# Redesigning a nanobody against a RelE/ParE family toxin

The target was a type II toxin-antitoxin system RelE/ParE family toxin from Cytophagales.

Target sequence: MQKNLEYDVEFTFHAREDIREIVLWYRNEVEGLEDRFLISLKSSIDLIARNPTNYQVNFGVIRSILLNRFPYRVYYFIEEKVIKILAVIHLKRSPRYIRKRLK

Starting nanobody, numbered sequentially along the chain: EVQLVESGGGLVQPGGSLRLSCVGSGRNISYDNNGWYRQAPGQEPEFLARISASGRTYYADSVKGRFTISRDLAKSTVYLQMDYLKPEDTAVYYCNAMDDSGAYFAWGQGTQVTVSS

Co-folded model of the target and the binder:
């Protein structure tokens, strides 16, 4: 997270659970791969924080960004000066699953 | 909410050493999974080292043999010892921490390391 950001970033409980599960999955596949995922996640969060209104999604006020090199989207919304990270969801998940997770 | 703070960065000559520290607000993060990363201007972030909750360590090839991650459970601190520093080690260094239960996940704000003669 960059120090000059106008917004604070918070992760919901479910977003933290998503990240934990993804990290464990990649570590089990290849030792060290989870760190590449965490780097991609950090880069995307930094992009969101620099220009949080730059990304949009089809769920009302909820926005998303695709991770670089990993098949996941980060879903978030903006509340005052806080960016709330709601979920990190695999691209293969159904639209119904995604709607359930975000509401 | 856990906030992480890195310290120990600064200016050092090539061949020198620095020790970075990472502490968490209101939590002894040294019992959890901890990692060190860095980012130089205009480059992607780079993984350096990880210490798991069980104490197992893992290093990127680029720093193996020169950098050592460690922890002091009594002082609630995670360290990165950096030896034989080179100009290409110049970057902002970040720690992260995550517990196995998903109760928190955090990145620090970074500490600048500059290796220059």
């Amino acid at each position: 997270m960059q120090k000059n950001l106008e917004y604070d970033v918070e992760f919901t409980f479910h977003a933290r659970e998503d990240i934990r599960e993804i990290v464990l999955w990649y570590r089990n596949e290849v030792e060290g791969l989870e760190d590449r995922f965490l780097i991609s996640l950090k880069s995307s969060i930094d992009l969101i924080a620099r220009n949080p209104t730059n990304y949009q999604v089809n769920f009302g006020v909820i926005r998303s960004i695709l991770l670089n090199r990993f098949p996941y989207r980060v879903y978030y919304f903006i509340e005052e000066k806080v960016i709330k990270i709601l979920a990190v969801i695999h691209l293969k998940r159904s639209p119904r699953y995604i709607r359930k997770r975000l509401k | 909410e856990v906030q992480l703070v890195e310290s120990g960065g600064g200016l050092v000559q090539p061949g020198g050493s620095l020790r970075l520290s990472c502490v968490g607000s209101g939590r002894n993060i040294s019992y959890d999974n901890n990692g060190w990363y860095r980012q130089a201007p205009g480059q992607e972030p780079e993984f350096l080292a990880r210490i798991s909750a069980s104490g197992r360590t893992y290093y990127a090839d680029s720093v193996k043999g020169r950098f050592t991650i460690s922890r002091d459970l009594a002082k609630s601190t995670v360290y990165l010892q950096m030896d034989y520093l080179k100009p290409e080690d110049t970057a902002v260094y970040y720690c992260n921490a995550m517990d196995d239960s998903g109760a928190y996940f955090a990145w620090g704000q970074g500490t600048q390391v500059t290796v220059s003669s």

All structures and binding effects here were computed, not measured.

## 1. Y58→H + F105→M

Y58→H + F105→M was predicted to diminish binding sharply. The nanobody's Y58, in CDR2, had rested against target E31 and G32, while its CDR3 residue F105 nestled among target F11, R16, I19, L38 and L41. The variant had no reliable docked structure, and either replacement could have been responsible.

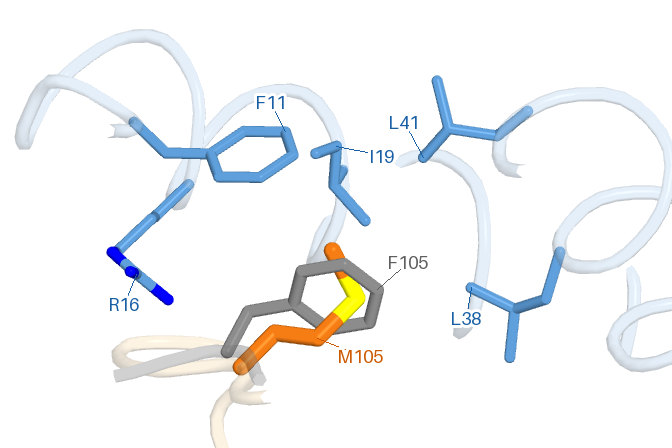
F105→M beside target F11, R16, I19, L38 and L41, with the old side chain gray, the new one orange and target residues blue. Throughout, dashed lines are the polar contacts of just the one model drawn; some don't hold up in repeat predictions, and the text doesn't count them.

## 2. F105→W

With F105→W alone, predicted affinity decreased steeply. The nanobody could no longer be placed with confidence. Tryptophan is aromatic too, but its larger ring system may not fit the mostly hydrophobic pocket that held phenylalanine.

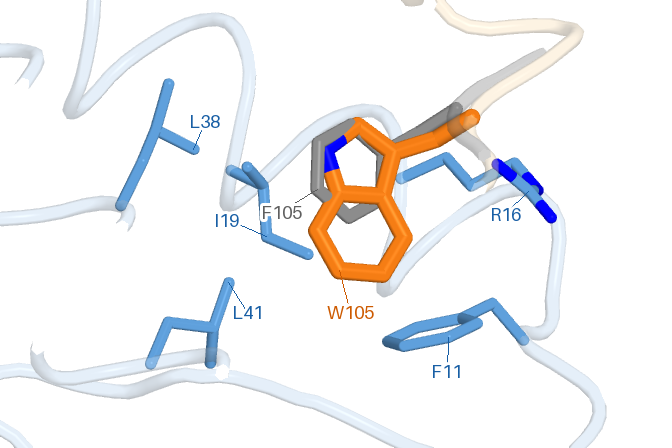
F105→W among target F11, R16, I19, L38 and L41.

## 3. R50→G + Y58→G

R50→G + Y58→G was computed to be highly unfavorable. In CDR2, R50 had formed salt bridges with target E31, E34 and D35, despite lying near the like-charged R27. The glycines removed both that charge and the neighboring tyrosine ring, probably leaving little to hold this acidic patch. No dependable binding mode emerged.

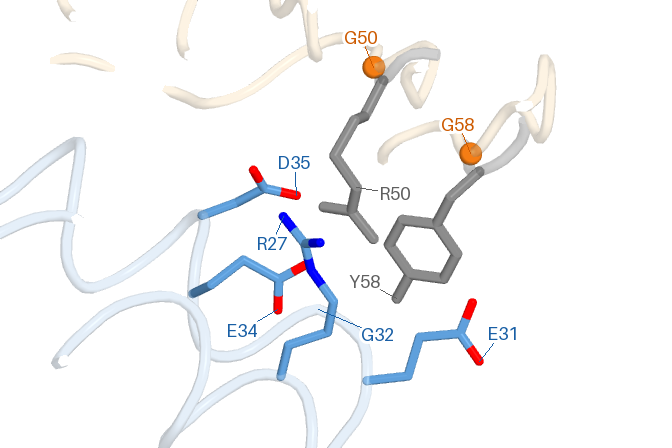
R50→G + Y58→G opposite target R27, E31, G32, E34 and D35.

## 4. S101→Q + F105→L

The S101→Q + F105→L variant was predicted to bind far worse. Its placement was too uncertain to show contacts. CDR3 residue S101 had only grazed target R20, so losing the well-packed F105 ring seemed the likelier cause.

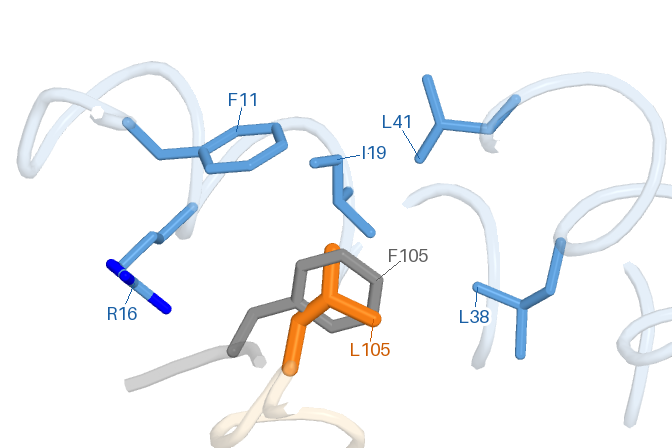
F105→L with target F11, R16, I19, L38 and L41.

## 5. S101→L

S101→L left predicted affinity about the same. Leucine brushed target E17 as well as R20, but neither charged residue offered much of a hydrophobic seat. The starting design remained the current lead.

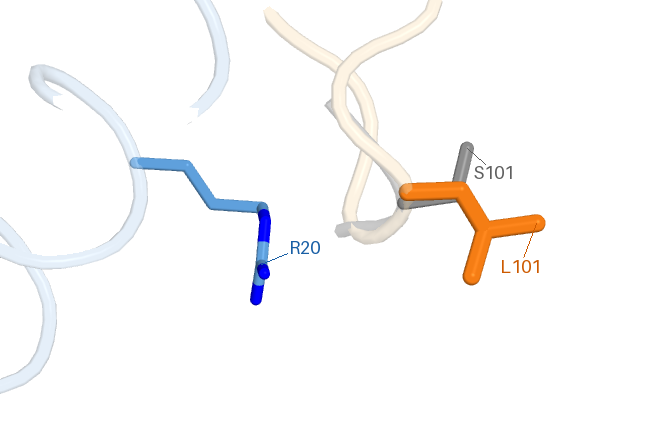
S101→L next to target R20.

## 6. Y104→H + F105→L

With Y104→H + F105→L, the modelled interface deteriorated severely. No trustworthy complex was obtained. The nanobody's Y104, in CDR3, had made only glancing contact with target R16, so suspicion again fell on leucine at 105, though histidine may have contributed.

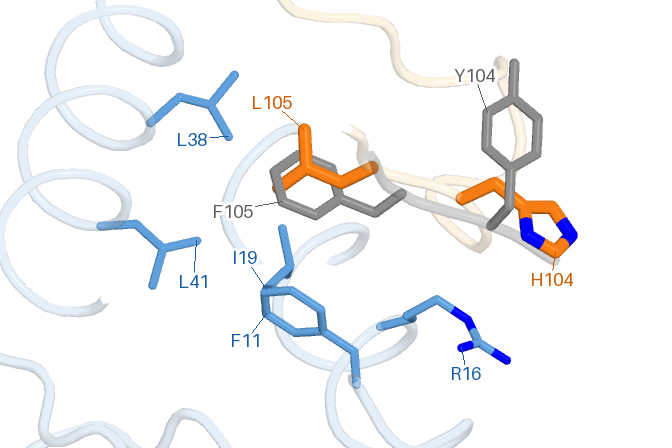
Y104→H + F105→L near target F11, R16, I19, L38 and L41.

## 7. S54→D + M98→L

S54→D + M98→L was predicted to boost binding, and the pair became part of the current lead. CDR2 position 54 had no stable target contact before or after. In CDR3, leucine lay against target V23 as methionine had, and elsewhere the nanobody's E1 gained a salt bridge to target R16. The less flexible leucine may suit that hydrophobic spot, but neither replacement was tested alone.

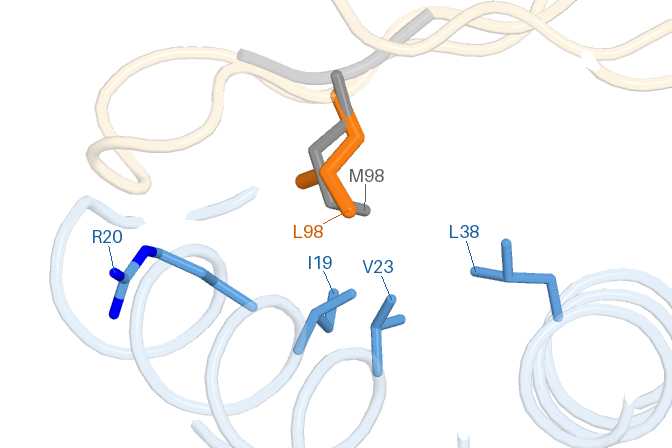
M98→L near target I19, R20, V23 and L38.

## 8. Y104→F

Y104→F was computed to be roughly neutral and was not kept. Either ring merely skimmed target R16, suggesting that the hydroxyl did little. The nanobody's E1 lost its salt bridge to R16 at no evident cost.

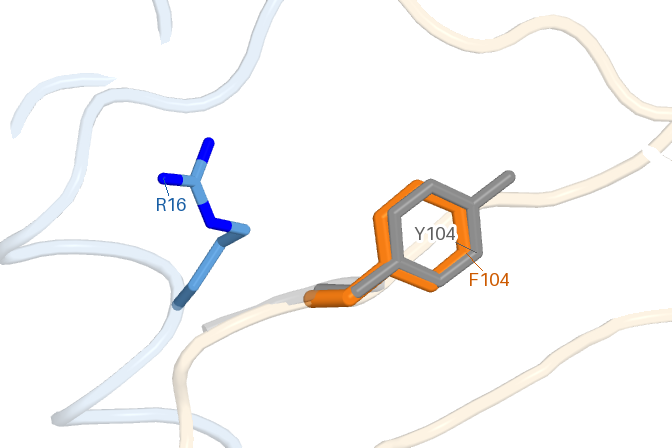
Y104→F beside target R16.

## 9. F105→I

After F105→I, predicted affinity decreased drastically. In the current lead, phenylalanine sat against target F11, I19, L38 and L41; with isoleucine, no convincing docking was found. Hydrophobicity alone was apparently not enough, and a branched side chain may be a poor substitute for a flat ring here.

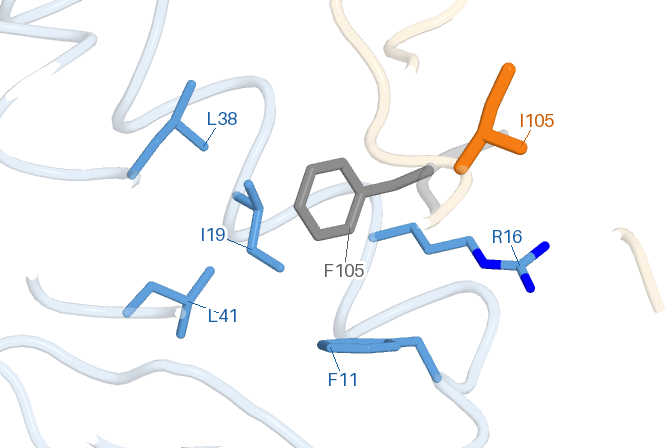
F105→I among target F11, R16, I19, L38 and L41.

## 10. A103→S + F105→L

A103→S + F105→L was predicted to bind much worse than the current lead. CDR3 position 103 kept its hydrogen bond to target R16, as a backbone interaction can. Leucine at 105, however, held on to target I19 while losing F11, L38 and L41, which plausibly explains the decline. The salt bridge from the nanobody's E1 also disappeared.

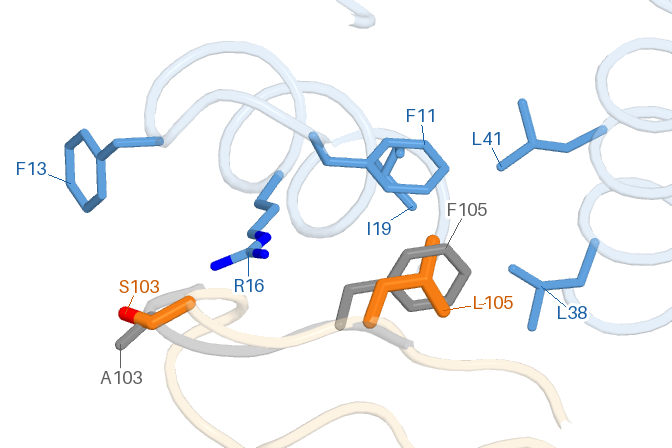
A103→S + F105→L with target F11, F13, R16, I19, L38 and L41.

## 11. Y58→R

With Y58→R, the modelled interface improved, making this variant the current lead. Arginine preserved tyrosine's packing against target E31 and added a salt bridge to D35. A long, positive side chain suits this acidic patch, which probably accounts for the gain. It came despite the loss of the bridge between the nanobody's E1 and target R16.

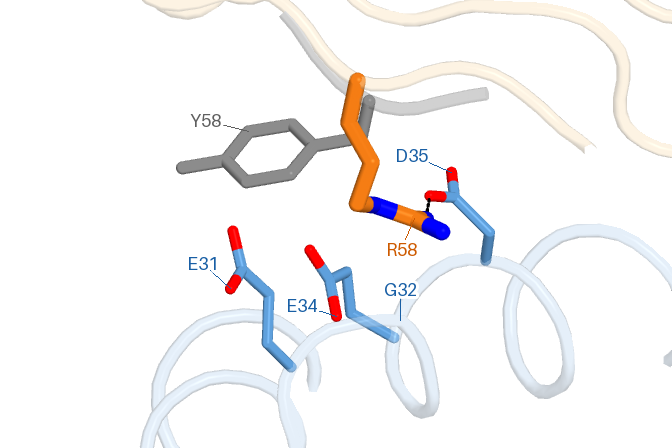
Y58→R facing target E31, G32, E34 and D35.

## 12. R56→N + S101→N

R56→N + S101→N left predicted binding essentially unchanged, and the pair was dropped. CDR2 position 56 had no persistent target contact with either side chain, and N101, like serine, only brushed target E17 and R20. The nanobody's L98 lost its packing against R20 without an apparent penalty.

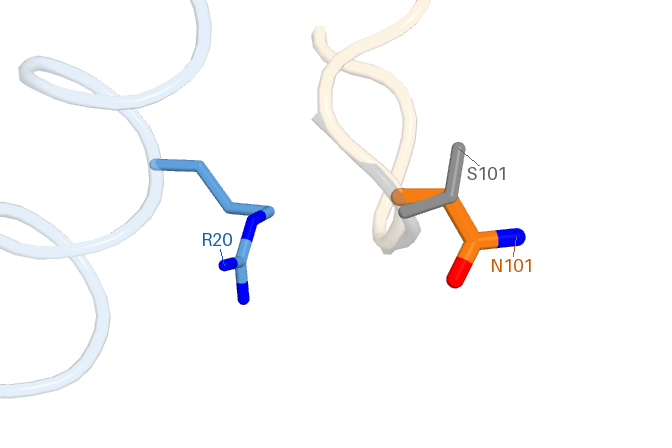
S101→N next to target R20.

## 13. S101→N + Y104→F

For S101→N + Y104→F, predicted affinity increased, and both replacements joined the current lead. Neither made much contact itself: N101 grazed target R20, and F104 grazed R16. The surrounding loop changed more. The nanobody's D100 gained packing on target L24 and a salt bridge to R27. G102 took over from D100 in forming a backbone hydrogen bond to R20, while L98 lost its packing there.

Each replacement had appeared in a neutral variant earlier, so the benefit may have come from their joint effect on the shape of CDR3.

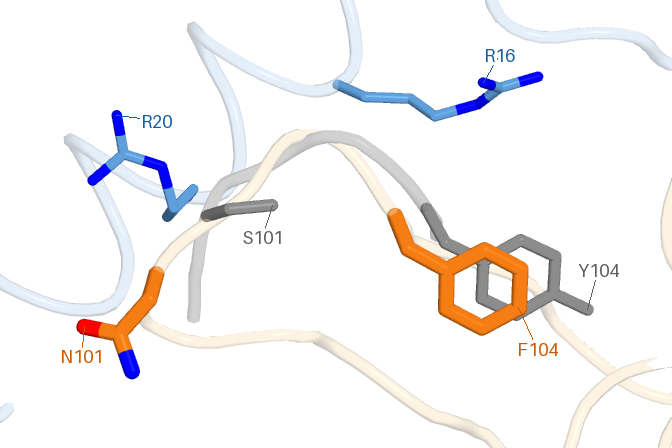
S101→N + Y104→F near target R16 and R20.

## 14. G102→A + F105→L

G102→A + F105→L was computed to be unfavorable. Alanine leaned on target L24 and lacked glycine's backbone hydrogen bond to R20. L105 left the hydrophobic pocket, making just a backbone hydrogen bond to R16.

CDR3 seemed to slide: L98 moved from target V23 to L38, A103 met R20, F104 reached F11, and D100 lost L24 and R27. The new contacts apparently did not make up for the old.

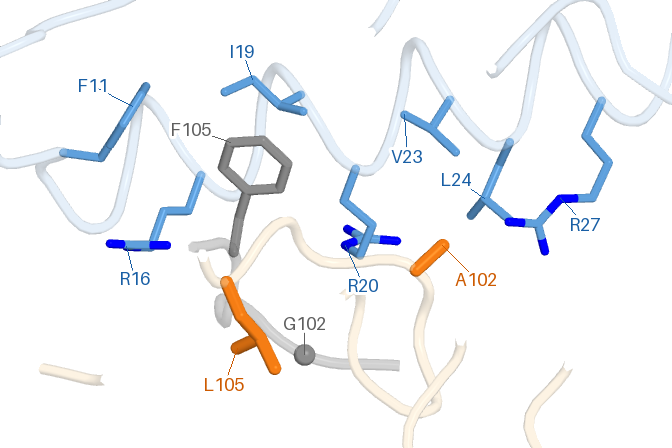
G102→A + F105→L with target F11, R16, I19, R20, V23, L24 and R27.

## 15. A103→S + F105→L

Tried again on the updated lead, A103→S + F105→L was predicted to diminish binding greatly. Position 103 traded target F13 for R20, and L105 made no lasting target contact. The nanobody's L98 again swapped V23 for L38, and D100 let go of L24 and R27. F104 settled against target F11 and I19, but a neighboring ring seemed unable to stand in for F105.

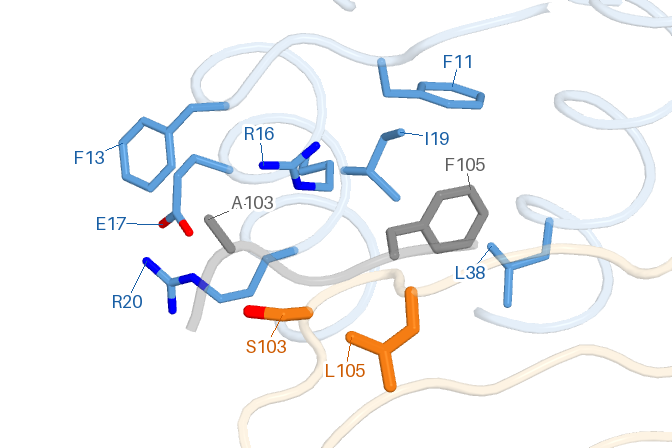
A103→S + F105→L near target F11, F13, R16, E17, I19, R20 and L38.

## 16. L98→K + G102→L

The L98→K + G102→L variant was predicted to bind far worse. It had no credible docked arrangement. Lysine put a charge where leucine had touched the hydrophobic target V23, and leucine added bulk where glycine's backbone had bonded to R20. Either could have disrupted the loop.

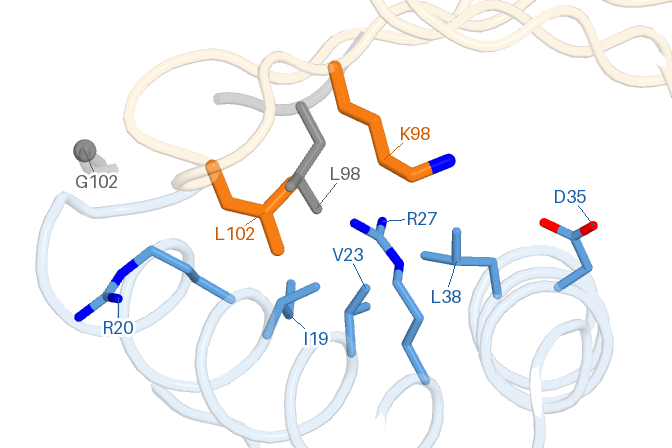
L98→K + G102→L near target I19, R20, V23, R27, D35 and L38.

## 17. G102→A

G102→A alone was computed to make little difference, so the current lead kept glycine. Alanine's backbone bonded to target R16 instead of R20, and the residue rested against R16, E17 and R20. This may have offset the loss of D100's contacts with target L24 and R27 and of A103's with F13. The result points to F105→L as the main liability in step 14.

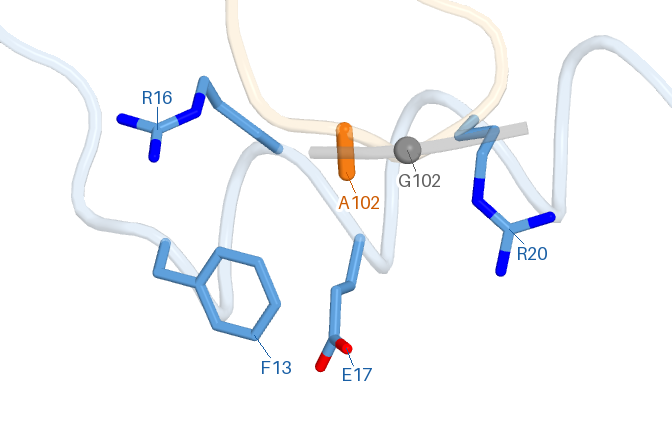
G102→A beside target F13, R16, E17 and R20.

## What this target wants from a binder

The best design came from step 13 and carried S54→D + Y58→R + M98→L + S101→N + Y104→F. It was predicted to bind far better than the starting nanobody, with moderate confidence in its modelled interface.

Final sequence: EVQLVESGGGLVQPGGSLRLSCVGSGRNISYDNNGWYRQAPGQEPEFLARISADGRTRYADSVKGRFTISRDLAKSTVYLQMDYLKPEDTAVYYCNALDDNGAFFAWGQGTQVTVSS

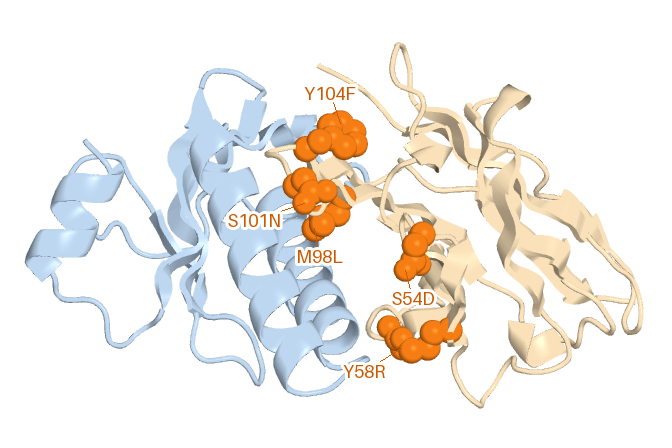
The whole final complex, with the target pale blue, the nanobody pale orange and side chains that differ from the start as orange spheres.

Above all, the predictions favor phenylalanine at nanobody position 105, seated among target F11, R16, I19, L38 and L41. Every variant that replaced it fared worse, including the single replacements with tryptophan and isoleucine.

They also favor positive charge in CDR2. In the final model, R50 paired with target D35, R58 with E34 and D35, and R56 with E31, although R56 seemed dispensable in an earlier lead.

Elsewhere in CDR3, the preferred design had a hydrophobic L98 against target V23, an acidic D100 near R27, and small residues at 102 and 103, along R20 and F13. N101 and F104 appeared to help together, and indirectly.

The framework supplied the rest, though it was never varied. Y37 hydrogen-bonded to target D35, F47 and P45 lay against D35 and I39 respectively, Y94 and W107 met K42, W107 also touched L38, and E44 paired with R69.

The predictions argue against replacing F105, stripping both 50 and 58 down to glycine, or combining a positive charge at 98 with bulk at 102.